Q: The target is a gamma-glutamyl-gamma-aminobutyrate hydrolase family protein: MTVRIGITCNRVGYENRLSLAYVRAVAAAGAAPLLLPVCRQKGLYRQMLKAVDALLLSGGGDLDAYHFGEEAAPTQGVVQPDRDSMELALVRAALQSKMPLLGICRGAQVLAVAAGGSLYQDLTGRAKVQHQQQAPRNYPIHSVSVSRASLLYRITGARSFRVNSFHHQAIRMPGDGMIVSAVAADGVIEAVELPGPGFALGVQWHPEWLAQDCRHAAAIFAAFSQAAECYRRRKRR

The starting nanobody, numbered sequentially along its chain, is: QLQLVESGGGLVQAGGSMRLSCAASRNIIDYIVGWHRQAPGKQRELVAKILWDATDYADSVKGRFTISRDNTKNTVYLQMNSLKVEDTAVYYCAARNIFGPPTYWGQGTQVTVSS

A: All structures and binding effects here are computed predictions, not measurements.

Q: Would Asp56→Tyr in CDR2 hurt how this binder sticks to the target?

A: Yes, it's predicted to hurt badly. Asp56 has no steady target contact in the starting design, and the mutant has no reliable pose, so contacts don't explain the loss. Asp56 stays.

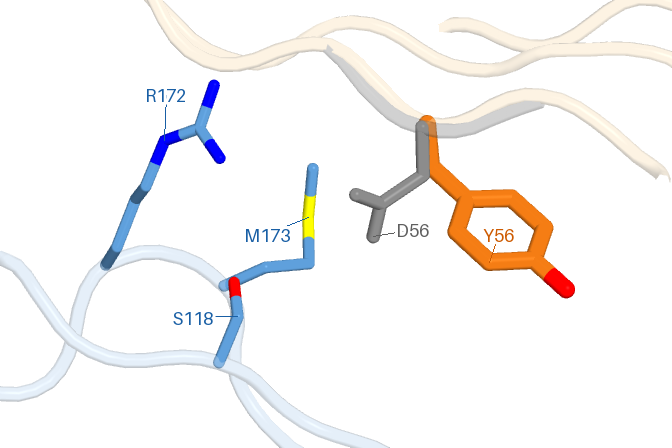
Asp56→Tyr overlaid on the parent pose near target Ser118, Arg172 and Met173, with the old side chain gray, the new one orange and target residues blue. Dashes in these pictures mark polar contacts in a single prediction; some don't hold up in repeat predictions, and the text doesn't count them.

Q: Is binding worse or better with Asp53→Gly, also in CDR2?

A: Worse, by prediction. Asp53 hydrogen-bonds to target Tyr120 and forms a salt bridge with target Arg126. Glycine has no side chain to do either, which may be why the mutant cannot be placed with confidence.

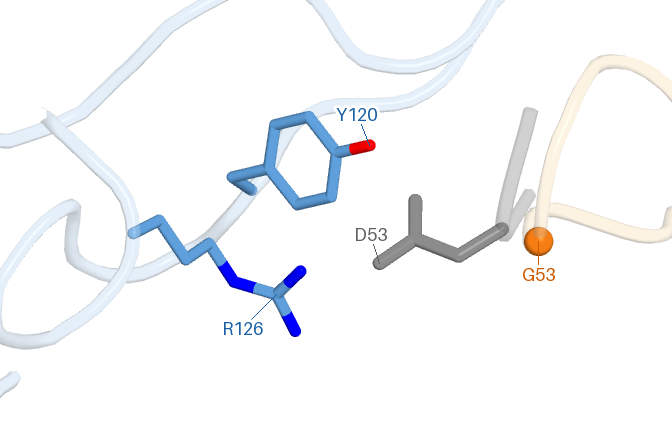
Asp53→Gly beside target Tyr120 and Arg126.

Q: Should Pro101→Thr in CDR3 go into the affinity-maturation round?

A: Yes; it's predicted to boost binding. Pro101 makes no consistent contact, whereas threonine rests against target Pro195. That contact, or a backbone freed from proline's ring, may account for the gain. This mutant becomes the parent sequence.

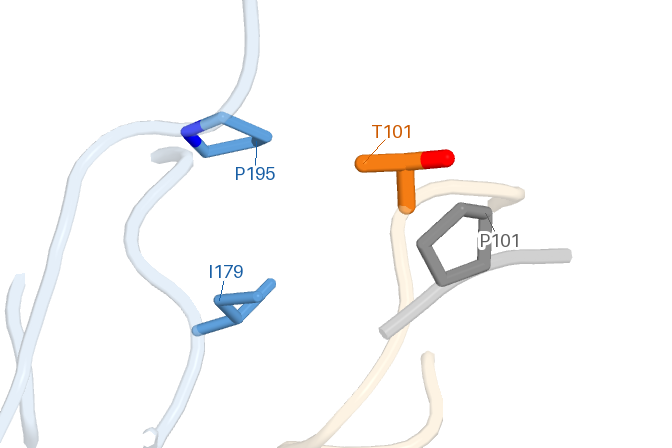
Pro101→Thr with target Ile179 and Pro195.

Q: Is binding preserved in the CDR2 mutant Leu51→Phe?

A: No, predicted binding is greatly reduced. Leu51 lies against target Met173, while the mutant has no dependable pose. A rigid aromatic ring may be too bulky for the space leucine fills.

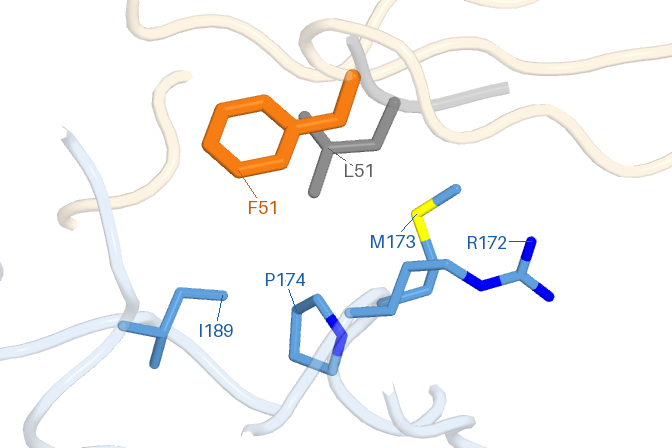
Leu51→Phe among target Arg172, Met173, Pro174 and Ile189.

Q: With Lys49→Trp in CDR2, would the binder hold on more firmly?

A: No, less firmly, as modelled. Lys49 lies along target Met173 and pairs its charge with target Asp176. Tryptophan cannot form that salt bridge, and the binder adopts a different pose, with Trp49 against target Ala223 and Gln226. Lysine probably helps anchor the original arrangement.

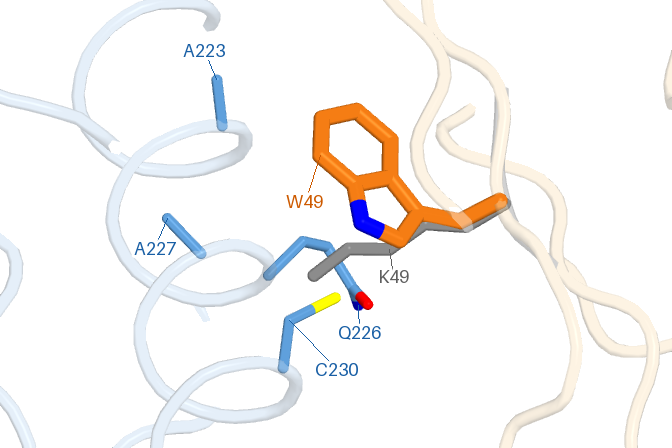
Lys49→Trp, with the old binder overlaid on the new pose, near target Ala223, Gln226, Ala227 and Cys230.

Q: In which direction does Gly100→Leu in CDR3 push binding?

A: Upward, in the prediction. Gly100 only grazes target Ile179, and leucine brushes both that residue and target Ala149. Such light contacts hardly explain the gain, though replacing flexible glycine may steady the loop. Leu100 joins Thr101 in the parent sequence.

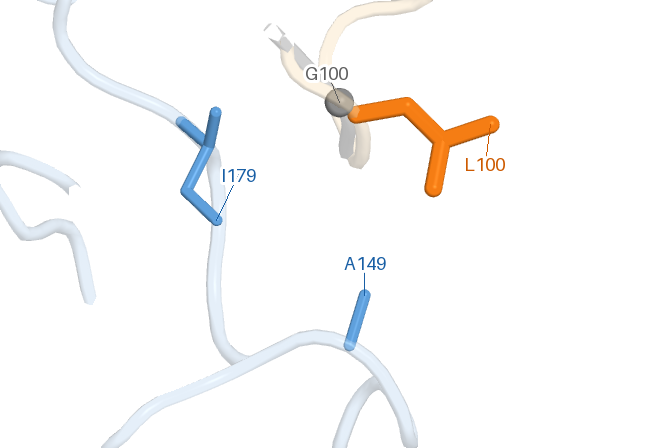
Gly100→Leu near target Ala149 and Ile179.

Q: Would Ile98→Leu in CDR3 hurt the binder's grip?

A: Yes, it's expected to. Both residues touch target Val180 and share a backbone-to-backbone hydrogen bond with it, and leucine even reaches target Pro174. The contacts leave the loss unexplained, but isoleucine, branched close to the backbone, may better suit pairing with a target strand.

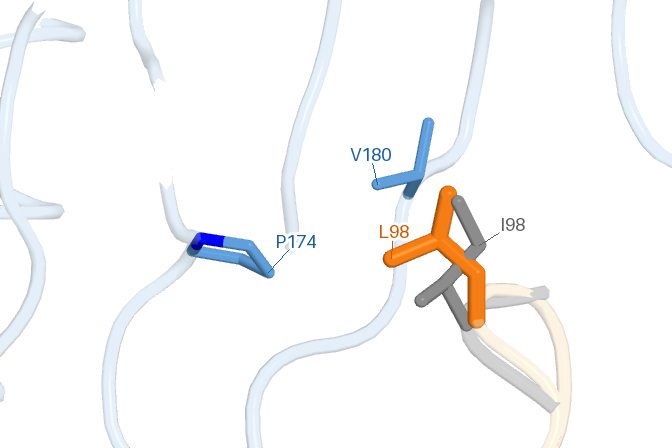
Ile98→Leu beside target Pro174 and Val180.

Q: Is binding worse or better with Thr101→Met?

A: Predicted to be worse. Methionine meets target Pro195 just as threonine does, so the contacts show no cause. Its longer, floppier chain may cost more to hold still without gaining another partner. Thr101 stays.

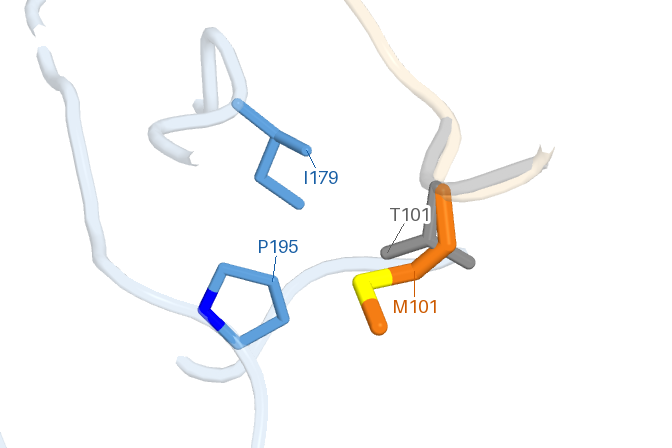
Thr101→Met with target Ile179 and Pro195.

Q: Should Ala54→Glu in CDR2 go forward for affinity maturation?

A: No; it's predicted to undermine binding severely. Ala54 simply sits against target Arg172. Glutamate contacts target Tyr120 and Arg172, hydrogen-bonds to that tyrosine, and forms salt bridges with target Arg126 and Arg172. But the binder's Asp53 loses its own bonds to Tyr120 and Arg126. The adjacent acids probably compete for the same partners and repel each other, outweighing the new contacts.

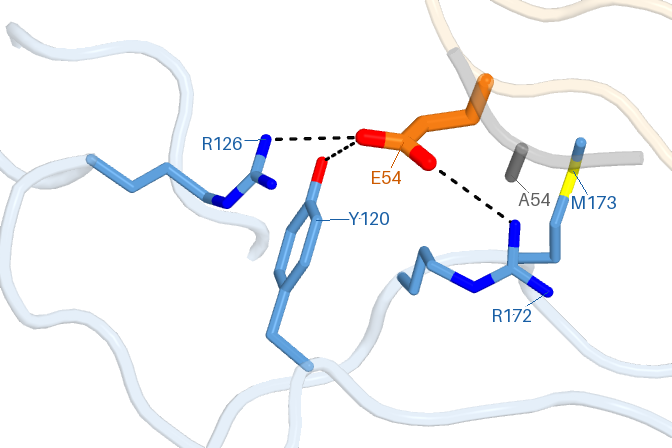
Ala54→Glu among target Tyr120, Arg126, Arg172 and Met173.

Q: Is binding preserved in the CDR3 mutant Phe99→Ile?

A: No, computed binding falls sharply. The Phe99 ring spans target Ser147, Val180 and Val183, whereas the mutant's placement is uncertain. Isoleucine is hydrophobic too, but probably lacks the breadth to cover this patch.

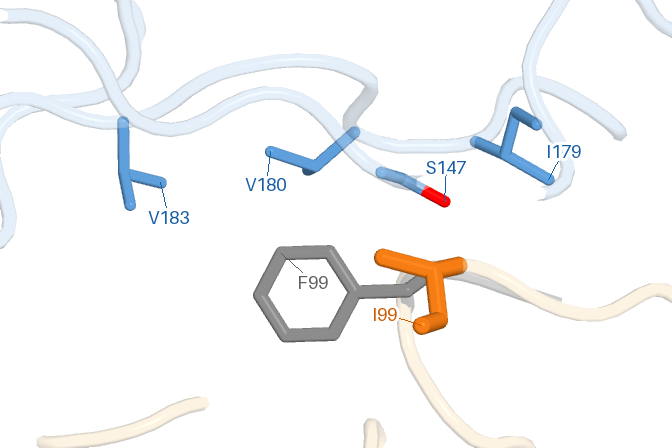
Phe99→Ile with target Ser147, Ile179, Val180 and Val183.

Q: With Phe99→Asn, would the binder hold the target more firmly?

A: No, far less firmly, the predictions suggest. Again no trustworthy pose emerges. A small polar amide seems a poor substitute for a ring lying on two target valines, and Phe99 stays.

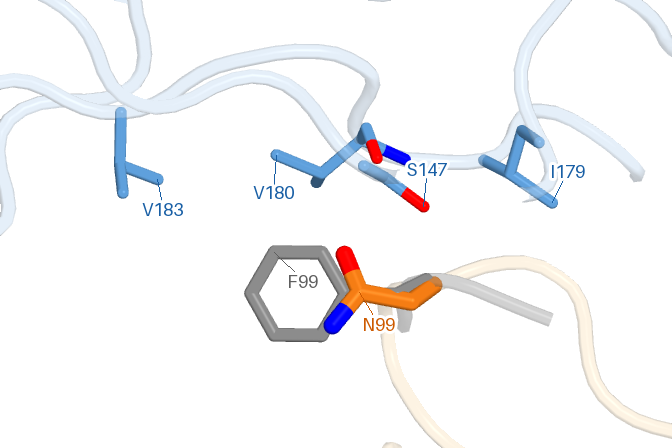
Phe99→Asn overlaid on the parent pose near target Ser147, Ile179, Val180 and Val183.

Q: In which direction does Ile32→Leu in CDR1 push binding?

A: Nowhere much; predicted binding stays about level. Ile32 touches target Pro174, and leucine touches neighboring Met173 instead, apparently an even trade of nonpolar contacts. The parent sequence keeps Ile32.

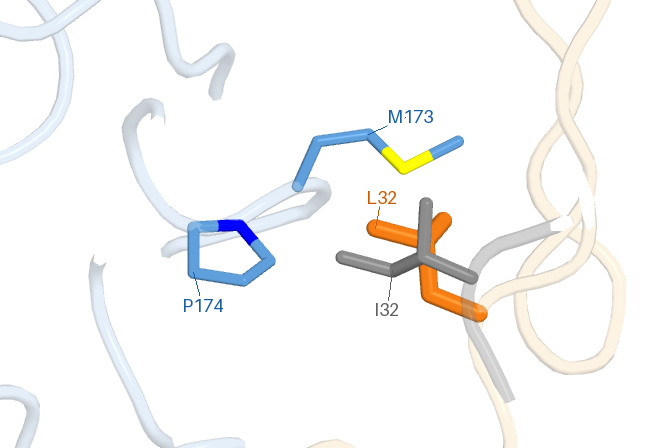
Ile32→Leu beside target Met173 and Pro174.

Q: Would Ile98→Trp hurt how the binder sticks?

A: Yes, it's predicted to hurt a great deal. Ile98 holds target Val180 through both side chain and backbone, but the mutant finds no convincing pose. Tryptophan's large double ring may keep the two backbones from meeting.

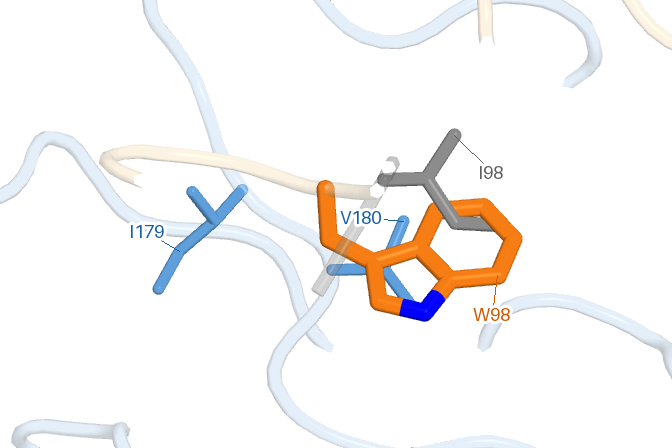
Ile98→Trp overlaid on the parent pose near target Ile179 and Val180.

Q: Is binding worse or better with Trp52→Arg in CDR2?

A: Better, as computed. Trp52 leans on target Ile189, while arginine instead hydrogen-bonds to the backbone of Gly187 in a target loop. A long, flexible hydrogen-bond donor may suit this spot better than a bulky ring. Arg52 enters the parent sequence.

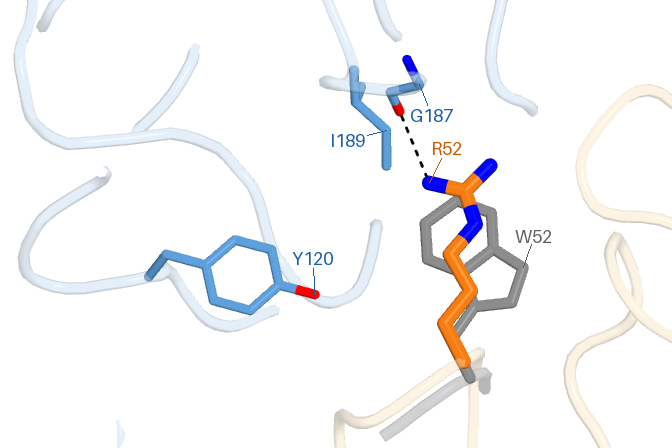
Trp52→Arg with target Tyr120, Gly187 and Ile189.

Q: Should Ile98→Pro go into the maturation round?

A: No; it's expected to weaken binding greatly. Proline retains a backbone hydrogen bond with target Val180 but loses the side-chain packing there, and binder Arg52 loses its bond to target Gly187. New hydrogen bonds, from binder Asp56 to target Ser118 and binder Lys62 to the target's Gly69 backbone, apparently cannot compensate.

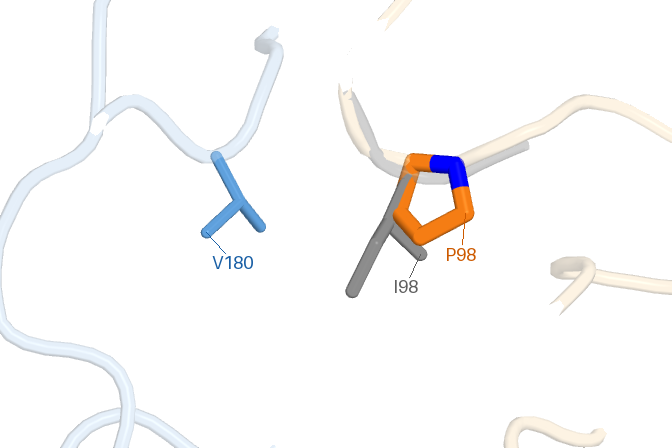
Ile98→Pro beside target Val180.

Q: Is binding preserved with Phe99→Ile now that the parent sequence carries Arg52?

A: No, predicted binding again drops steeply. With the ring gone from target Ser147, Val180 and Val183, the pose is unresolved. Arg52 doesn't appear to make that packing dispensable.

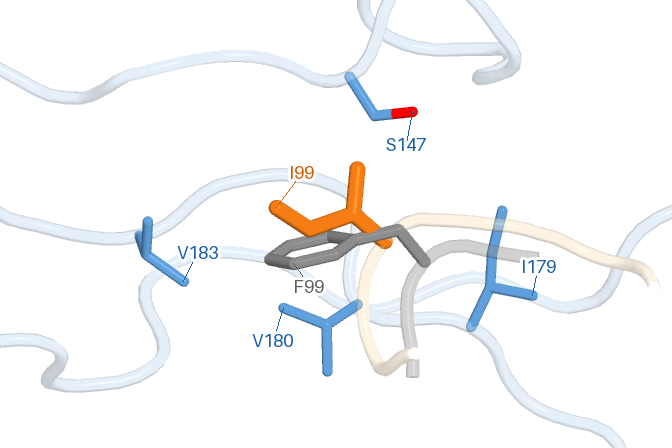
Phe99→Ile near target Ser147, Ile179, Val180 and Val183.

Q: With Leu51→Val, would the binder hold on more firmly?

A: No, less firmly, by prediction. Valine still touches target Met173, and binder Asp53 gains packing with target Tyr120 and a salt bridge with target Arg172. However, binder Ile32 loses contact with target Pro174. The shorter side chain may shift how the loops sit, so Leu51 stays.

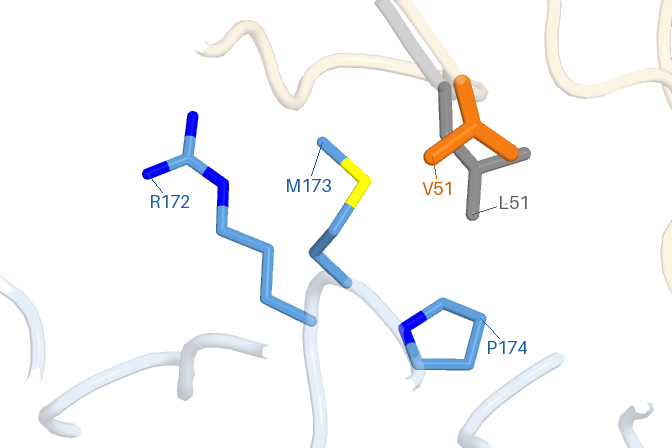
Leu51→Val with target Arg172, Met173 and Pro174.

Q: Which design is best overall?

A: The one combining Trp52→Arg, Gly100→Leu and Pro101→Thr. It is predicted to bind far better than the starting design, with a confidently modelled interface.

Its sequence is: QLQLVESGGGLVQAGGSMRLSCAASRNIIDYIVGWHRQAPGKQRELVAKILRDATDYADSVKGRFTISRDNTKNTVYLQMNSLKVEDTAVYYCAARNIFLTPTYWGQGTQVTVSS

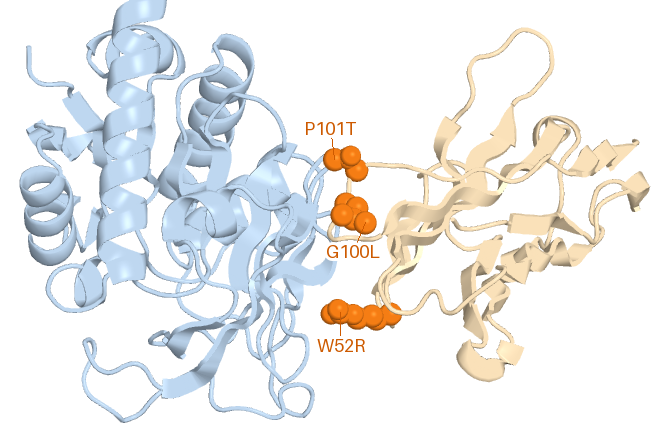
The whole final complex, with the target pale blue, the binder pale orange, and binder Arg52, Leu100 and Thr101 as orange spheres.

Q: What does this target want from a binder?

A: In CDR3, the predictions favor closely fitting hydrophobic side chains: beta-branched Ile98 paired with target Val180, and aromatic Phe99 across target Ser147, Val180 and Val183. They prefer leucine to glycine at 100, and compact threonine at 101 against target Pro195. Binder Arg96 hydrogen-bonds to the target's Met178 backbone, though no edit tests it.

In CDR2, they favor complementary charges: Lys49 with target Asp176, Asp53 with target Arg126, and Asp56, which forms a salt bridge with target Arg172 in the final design. They also favor medium-sized Leu51 on target Met173, Arg52 donating a hydrogen bond to target Gly187, and small Ala54. In CDR1, position 32 accepts isoleucine or leucine.

They argue against a second acid beside Asp53, enlarging or shortening Leu51, stripping the charges from 49, 53 or 56, and replacing Ile98 or Phe99. Added contacts alone don't ensure better predicted binding, especially when they displace existing ones.